# Mutations in a nanobody designed against chinchilla glutathione transferase

The nanobody covered a mostly helical surface of glutathione transferase from Chinchilla lanigera, where exposed valine and leucine side chains lay among several acidic residues, histidines and an arginine. All structures and binding effects described here were computed, and none was measured.

Target sequence: LAGKTAIEQCQVDAIVDTLNDFMSSFPWTEKNQEVKSHVFNELLTREAPHLLQDLETYLGDKEWLIGNSVTWADFYWDICSTTLLVFKPDLLDSHLRLVTLRKKVQAIPRIAAWVQRRPQTKL

Starting nanobody: DVQLQESGGGLVQAGGSLRLSCAASGSLSSMRLVGWWRQAPGKEREFVARINRYGDINLADSVKGRFTISIDSAENTLALQMNRLKPEDTAVYYCFAFSKTVYWGQGTQVTVSS

Predicted complex (target, then binder):
Amino acid sequence: LAGKTAIEQCQVDAIVDTLNDFMSSFPWTEKNQEVKSHVFNELLTREAPHLLQDLETYLGDKEWLIGNSVTWADFYWDICSTTLLVFKPDLLDSHLRLVTLRKKVQAIPRIAAWVQRRPQTKL
Amino acid sequence: DVQLQESGGGLVQAGGSLRLSCAASGSLSSMRLVGWWRQAPGKEREFVARINRYGDINLADSVKGRFTISIDSAENTLALQMNRLKPEDTAVYYCFAFSKTVYWGQGTQVTVSS
């Protein structure tokens, strides 16, 4: 699930770090639910579109985010987007290439071996 | 941690104006979201206004056309200009800021008499 070359491994790490930085920026620990919902809505409406456009541009017409086979970057995209879609189901309506990537990842038999091969520092 | 301090509250007659200010210990322009919430006696805290880091402004429907929110980068203060005040605007007004967590001020009382 890491890239096959040193360059691909760096690209995987960069995408995963970008996604993780965004996910970690949500107020997961906020106890006031109205405030929490208000901030989540702001982030998903105003900040997420920029990230999503950058990711879709990076993906382009490629099958996977990096290289010629699935990597941890593709799996982490599926994990993050699945979580965010719970909060905003229409989040990806204008990002068909990213939706296609999710479907391709989800079509892979989901076995613990793929998840267990991910870099430890990412999760 | 960011510390926020509100000022400018007080007693005003209906139809009057007040300007609230919020001073911050950290740069407000580096925050992802800053704004104002208020809490009337016996009610839940409710949203009033916010500015995001892109300059987008959102106001609660109940205050649109009457309140204006702004940041003074030189003074590092967040302001809420409140015009045509109504008794229903009576509340404690709280400054808030968000970067990774939500920060609150201690609040300033606004009382609008009829």

Residues are numbered sequentially along each chain, without an antibody numbering scheme. At the start, binder framework residues Trp37, Phe47 and Trp104 covered target Glu34, Val35 and His38. The binding loops, CDR1 to CDR3, supplied arginines that paired with target Glu42 and Glu47, along with nonpolar contacts. Each mutant was compared with the parent sequence, meaning the best design at that point.

## Lys100Arg/Val102His

In CDR3, Lys100 grazed target Ser25, Phe26 and Pro27, while Val102 rested on target Val35. The double mutant was predicted to bind far worse and could not be placed reliably. A polar histidine may have suited the nonpolar contact poorly, but neither mutation was tested alone.

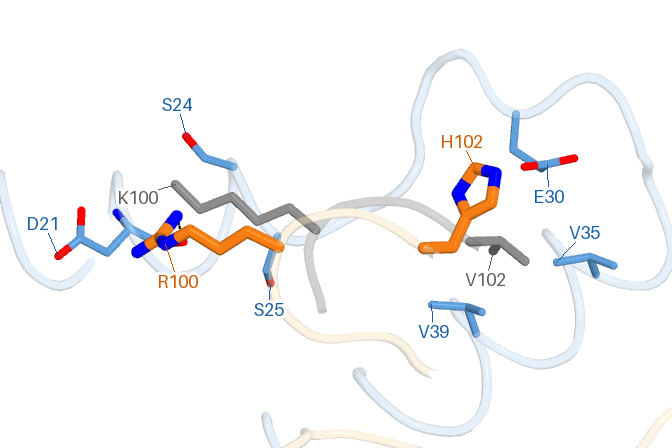
Lys100Arg/Val102His near target Ser24, Ser25, Glu30 and Val35, with old side chains in gray, new ones in orange and target residues in blue. In every panel, a dashed line is a polar contact in that particular model; some don't hold up in repeat predictions, and the text doesn't count them.

## Arg50Lys/Asp56Gly/Val102Leu

In CDR2, Arg50 formed a salt bridge with target Glu42 and Asp56 lightly touched target Arg46; in CDR3, Val102 met target Val35. By the model, this mutant was far less likely to bind. No dependable pose emerged to show which mutation was responsible.

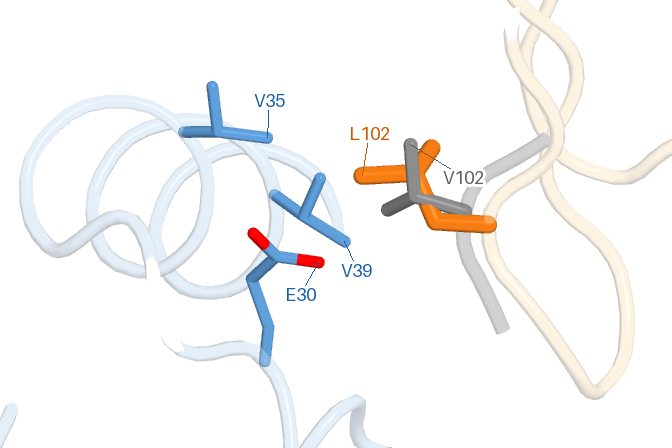
Val102Leu near target Glu30, Val35 and Val39, with the mutant laid onto the parent's pose.

## Asn52Asp

Asn52 of CDR2 lay against target Glu42 and hydrogen-bonded to it. With aspartate there, the nanobody was predicted to bind worse. Asp52 paired with target Arg46 instead, and binder Arg50 came close to that same positive charge. Losing a hydrogen-bond donor beside the glutamate, together with this repulsion, probably outweighed the new salt bridge.

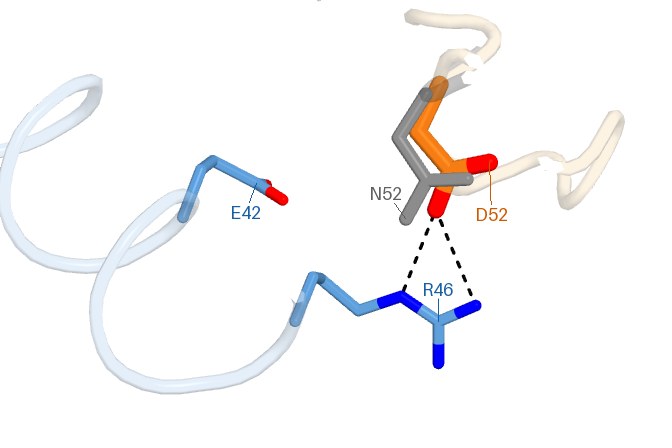
Asn52Asp beside target Glu42 and Arg46.

## Leu33Met/Tyr54Val

Leu33 of CDR1 leaned on target Glu42, and Tyr54 of CDR2 skimmed target Arg46 and Glu47. Predicted binding was far worse after these mutations. Both altered side-chain shape, but without a reliable pose the cause remained unclear.

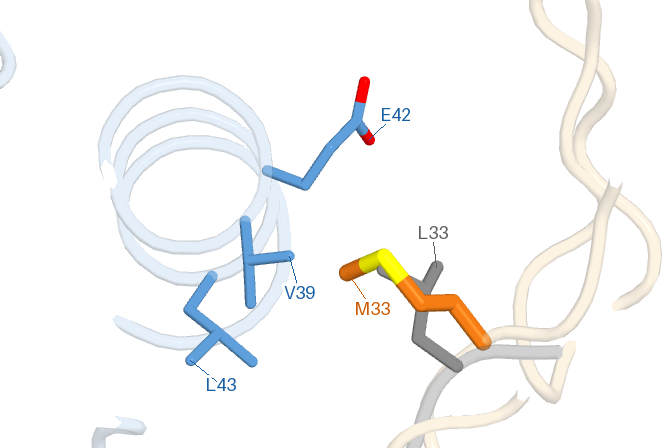
Leu33Met near target Val39, Glu42 and Leu43.

## Val102Ala

Val102 gave CDR3 a nonpolar contact with target Val35. Shortening it made binding less likely, by the model. Ala102 only brushed target Glu30, while binder Arg32 lost a hydrogen bond to target Ser25 and binder Phe98 left target Leu43. Alanine was perhaps too small to keep the loop seated.

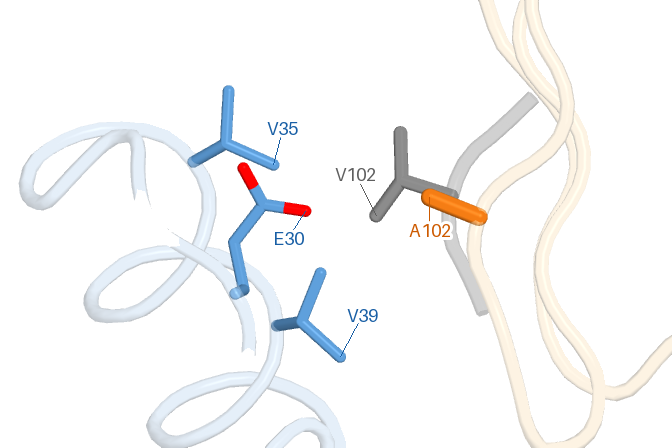
Val102Ala near target Glu30, Val35 and Val39.

## Leu33Val/Arg53Ile

Leu33 contacted target Glu42, and Arg53 of CDR2 formed a salt bridge with target Glu47. The mutant was predicted to bind worse. Val33 preserved its contact, whereas Ile53 had no lasting partner. The missing charge pair was a plausible cause, although the smaller side chain at position 33 could also have contributed.

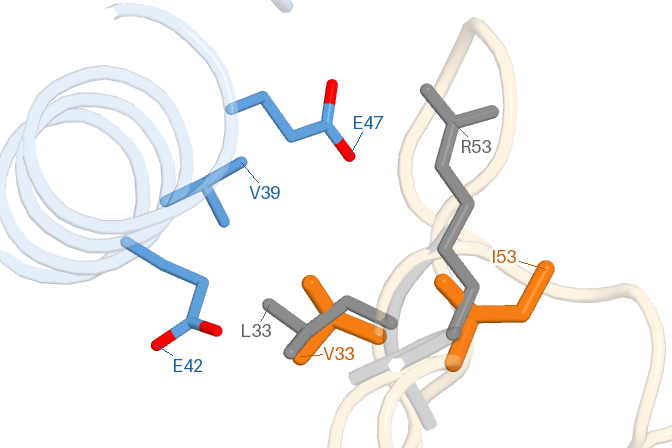
Leu33Val/Arg53Ile with target Val39, Glu42 and Glu47.

## Thr101Gly

Thr101 of CDR3 had no persistent contact with the target. The glycine mutant was predicted to bind better and became the parent sequence.

Gly101 had no stable contact either. Binder Arg32 now lay against target Glu47 without its salt bridge, and binder Phe98 and Val102 lost their packing with target Pro27 and Val35, respectively. These contacts did not explain the gain; glycine may have allowed a more favorable loop conformation.

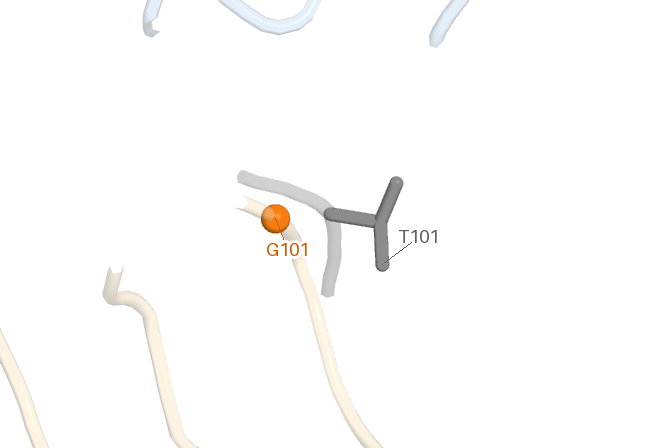
Thr101Gly, with no target residue close enough to be drawn.

## Asn52Lys/Arg53Phe/Asp56Glu

In the new parent sequence, Asn52 hydrogen-bonded to target Glu42, while Arg53 and Asp56 formed salt bridges with target Glu47 and Arg46. Changing all three left the nanobody far less likely to bind, by the model, and its position uncertain. Disturbing several polar CDR2 contacts at once may have been too costly.

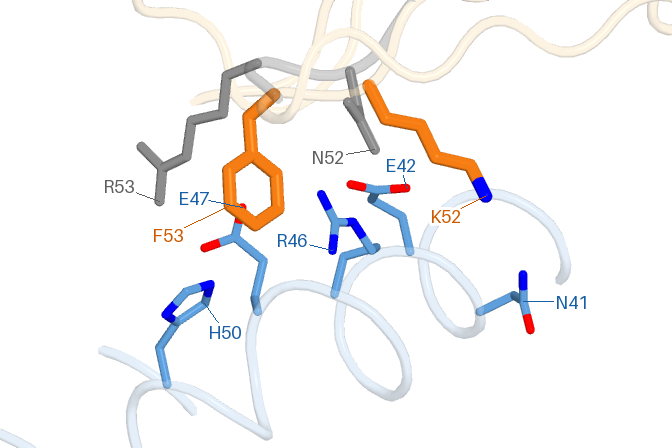
Asn52Lys/Arg53Phe near target Glu42, Arg46 and Glu47, with the mutant laid onto the parent's pose.

## Asn58Arg

Asn58 of CDR2 had no regular partner on the target. The model predicted far worse binding with arginine and gave no trustworthy pose. No lost contact accounted for this, though the site may have lacked room for a larger side chain.

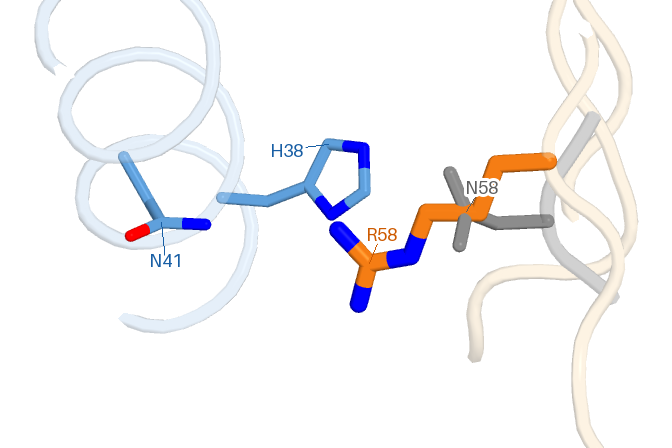
Asn58Arg near target His38 and Asn41.

## Arg50Trp

Arg50 at this stage only grazed target His38, Asn41 and Glu42. The tryptophan mutant was predicted to bind worse. Trp50 nevertheless hydrogen-bonded to target His38 and pressed against Glu42, so the contacts alone did not explain the result. Its rigid, bulky ring may have been hard to accommodate.

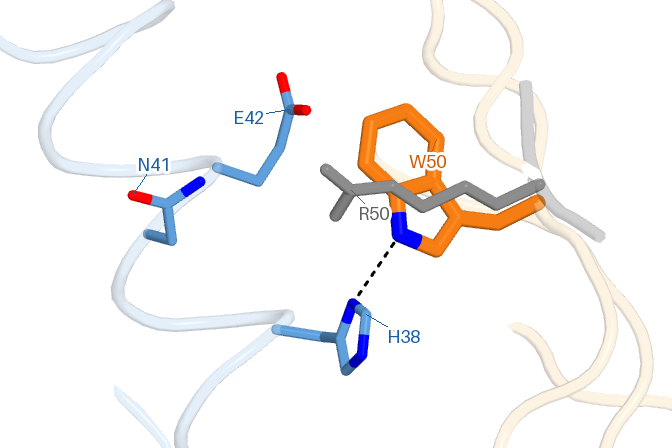
Arg50Trp beside target His38, Asn41 and Glu42.

## Asn58Leu/Ser99Arg

Neither Asn58 in CDR2 nor Ser99 in CDR3 touched the target consistently. By the model, mutating both made binding far less likely. Leu58 and Arg99 just reached target His38 and Ser25, respectively. Binder Arg32 regained its salt bridge with target Glu47 but lost a hydrogen bond to Ser25 and its contact with Leu43, while binder Phe98 returned to target Pro27. The larger side chains may have shifted the loops.

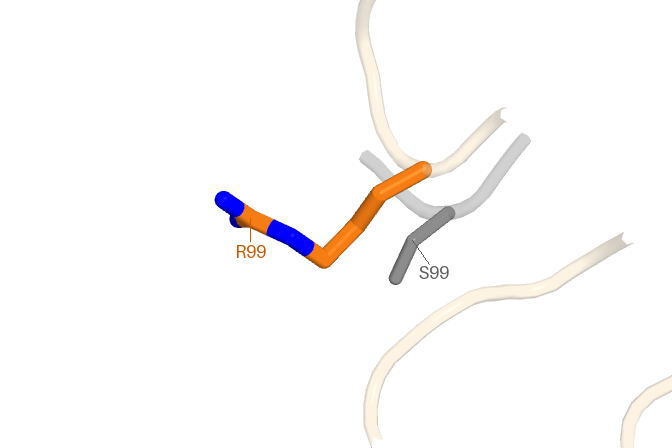
Ser99Arg, with no target residue near enough to be shown.

## Asp56Glu/Phe98Val

Asp56 paired with target Arg46, and Phe98 of CDR3 covered target Val39 and Leu43. This mutant was predicted to bind better, and both mutations were carried forward.

Glu56 kept the salt bridge and also lay along target Arg46, despite approaching the like charge of target Glu42. Val98 retained the contact with target Val39. Binder Arg32 gained packing with target Phe22 and a salt bridge with Glu47, and binder Arg50 settled against target His38, while binder Asn52, Tyr54 and Phe96 lost packing. A longer acid and a smaller nonpolar group may together have improved the fit.

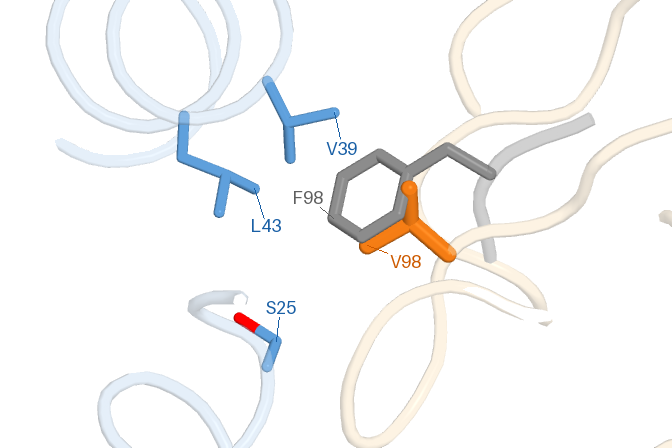
Phe98Val with target Ser25, Val39 and Leu43.

## Val102Ile

Val102 now rested on target Pro27. Isoleucine made binding more likely, by the model, and entered the parent sequence. Ile102 touched both Pro27 and Val39 of the target, suggesting that its extra carbon filled a small nonpolar gap while preserving valine's branched shape.

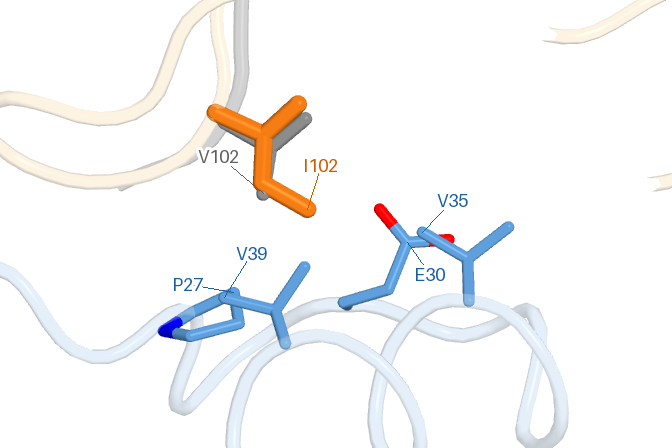
Val102Ile among target Pro27, Glu30, Val35 and Val39.

## Arg32His/Arg50Asn/Tyr54Asn

Arg32 of CDR1 contacted target Phe22 and Leu43, hydrogen-bonded to Ser25 and paired with Glu47. Binder Arg50 bonded to target His38 and Glu42, and binder Tyr54 lay against target Glu47 and His50. The triple mutant was predicted to bind better and replaced the parent sequence.

His32 nestled among target Asp21, Phe22, Ser25 and Glu47, hydrogen-bonding to both acids and to the Asp21 backbone. Asn50 kept the hydrogen bond to target His38 and the packing with Glu42, and Asn54 stayed against target His50. Binder Arg53 gained a salt bridge with target Asp21, and binder Glu56 and Asn58 gained hydrogen bonds to target His50 and Glu42. Binder Asn52 and Gly101 lost hydrogen bonds, and Ile102 left target Val39. The reorganized polar network probably outweighed these losses, though no single mutation could be credited.

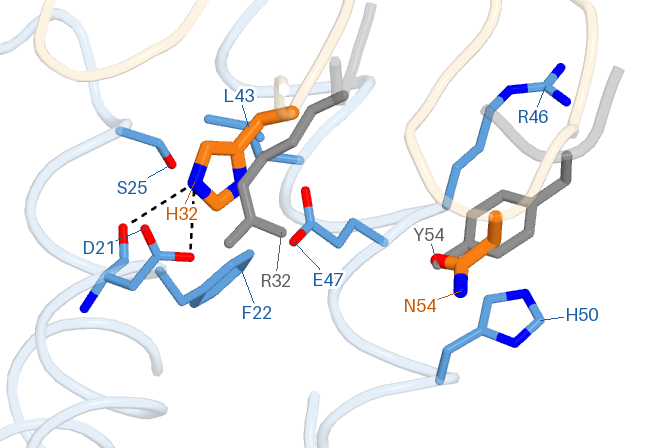
Arg32His/Tyr54Asn with target Asp21, Phe22, Ser25, Glu47 and His50.

## Leu33Asn

Leu33 still lay against target Glu42. Far worse binding was predicted for the asparagine mutant. Asn33 scarcely reached that glutamate, and binder Asn50 lost its contacts with target His38 and Glu42, although binder His32 gained one with target Leu43. Leucine probably covered the nonpolar stem of the glutamate and supported the neighboring contacts.

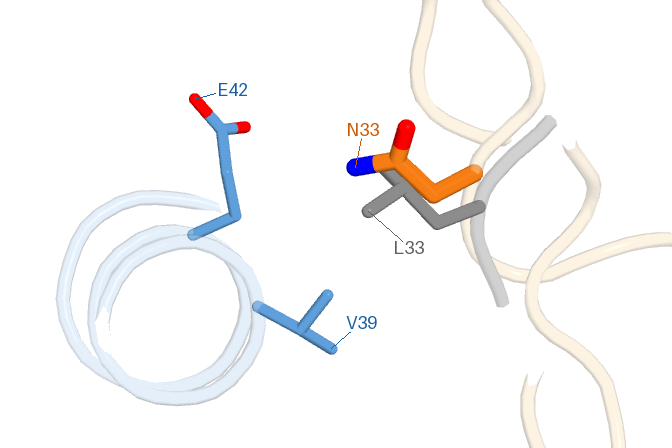
Leu33Asn beside target Val39 and Glu42.

## His32Leu/Ile57Val

His32 hydrogen-bonded to target Asp21 and Glu47, while Ile57 of CDR2 made marginal contact with target Arg46. The model rated this mutant far less likely to bind. Leu32 touched target Ser25 and Leu43 without hydrogen bonds, and Val57 remained peripheral. Binder Arg53 also lost its salt bridge with target Asp21. Removing a polar ring from between two acids seemed the likelier cause, but it was not tested separately.

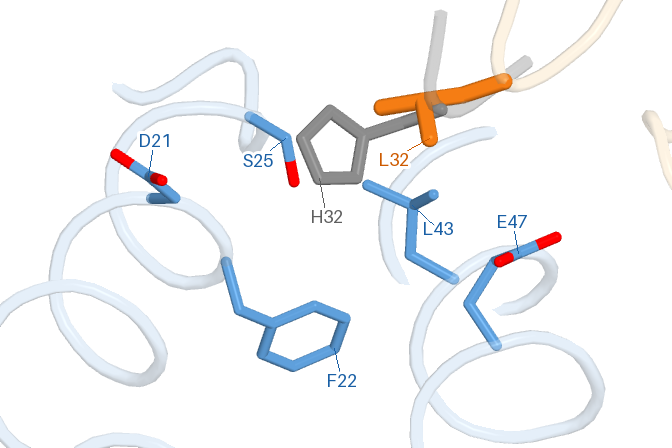
His32Leu among target Asp21, Phe22, Ser25, Leu43 and Glu47.

## Glu56Gly/Lys100Phe

Glu56 lay against target His50 and hydrogen-bonded to it, and Lys100 brushed target Ser24. Together the mutations worsened predicted binding. Phe100 sat against target Ser24, but Gly56 only skimmed target Arg46, and binder Arg53 and Asn58 lost packing with target Glu47 and Arg46. The added CDR3 contact apparently did not compensate for a looser CDR2.

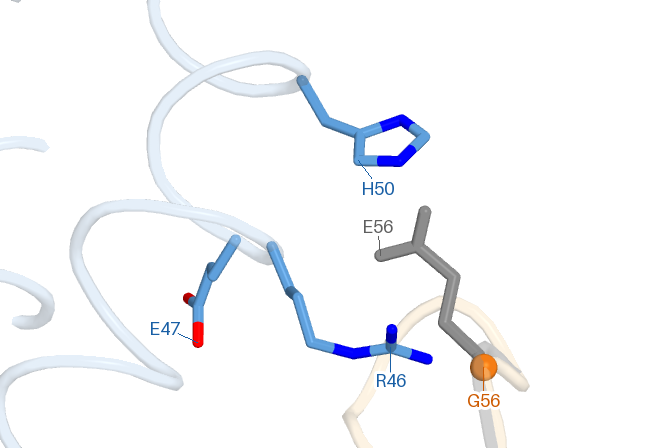
Glu56Gly near target Arg46, Glu47 and His50.

## Asn54Tyr

Asn54 rested on target His50. Restoring the original tyrosine left predicted binding about the same, and the parent sequence was retained. Tyr54 reached target Glu47 as well as His50, but the broader contact appeared to add little.

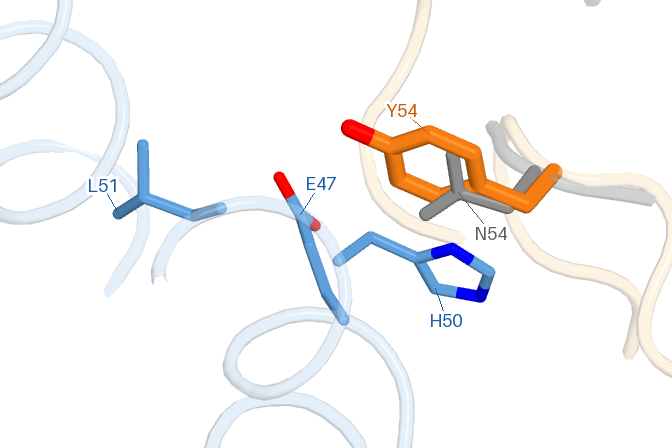
Asn54Tyr with target Glu47, His50 and Leu51.

## Asn54Met

Methionine replaced the same asparagine beside target His50. By the model, the mutant was about as likely to bind as the parent sequence, and it was not adopted. Met54 contacted target Glu47 and His50, while binder Arg53 lost its packing with Glu47, possibly an even trade.

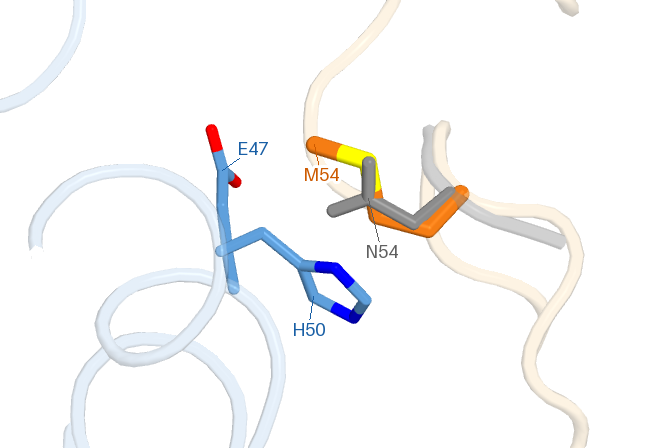
Asn54Met beside target Glu47 and His50.

## The final design and the target's preferences

The best design carried Arg32His/Arg50Asn/Tyr54Asn/Asp56Glu/Phe98Val/Thr101Gly/Val102Ile. It was predicted to bind far better than the starting nanobody, with a confidently modelled interface.

Final sequence: DVQLQESGGGLVQAGGSLRLSCAASGSLSSMHLVGWWRQAPGKEREFVANINRNGEINLADSVKGRFTISIDSAENTLALQMNRLKPEDTAVYYCFAVSKGIYWGQGTQVTVSS

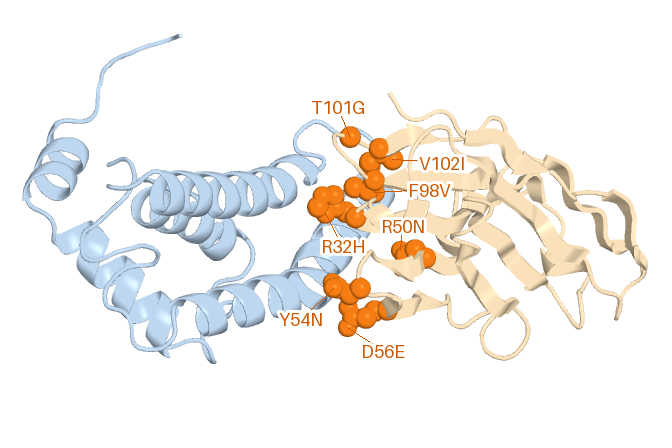
The whole final complex, with the target in pale blue, the binder in pale orange and side chains that differ from the start as orange spheres.

The predictions favored polar partners for the target's acids: binder His32 and Arg53 at target Asp21 and Glu47, and compact asparagines at binder positions 50 and 58 by target His38 and Glu42. Binder Glu56 added a hydrogen bond to target His50. Nonpolar contacts came from binder Leu33 against target Glu42, framework Trp37, Phe47 and Trp104 around target Val35 and His38, and branched Val98 and Ile102 at target Val39 and Pro27. In the binder, glycine was preferred to threonine at 101, while position 54 accepted asparagine, tyrosine or methionine.

Single mutants argued against asparagine at binder position 33, tryptophan at 50, aspartate at 52, arginine at 58 and alanine at 102. Nonpolar residues at 32 or 53 and glycine at 56 were also disfavored by the predictions, though only in combination with other mutations.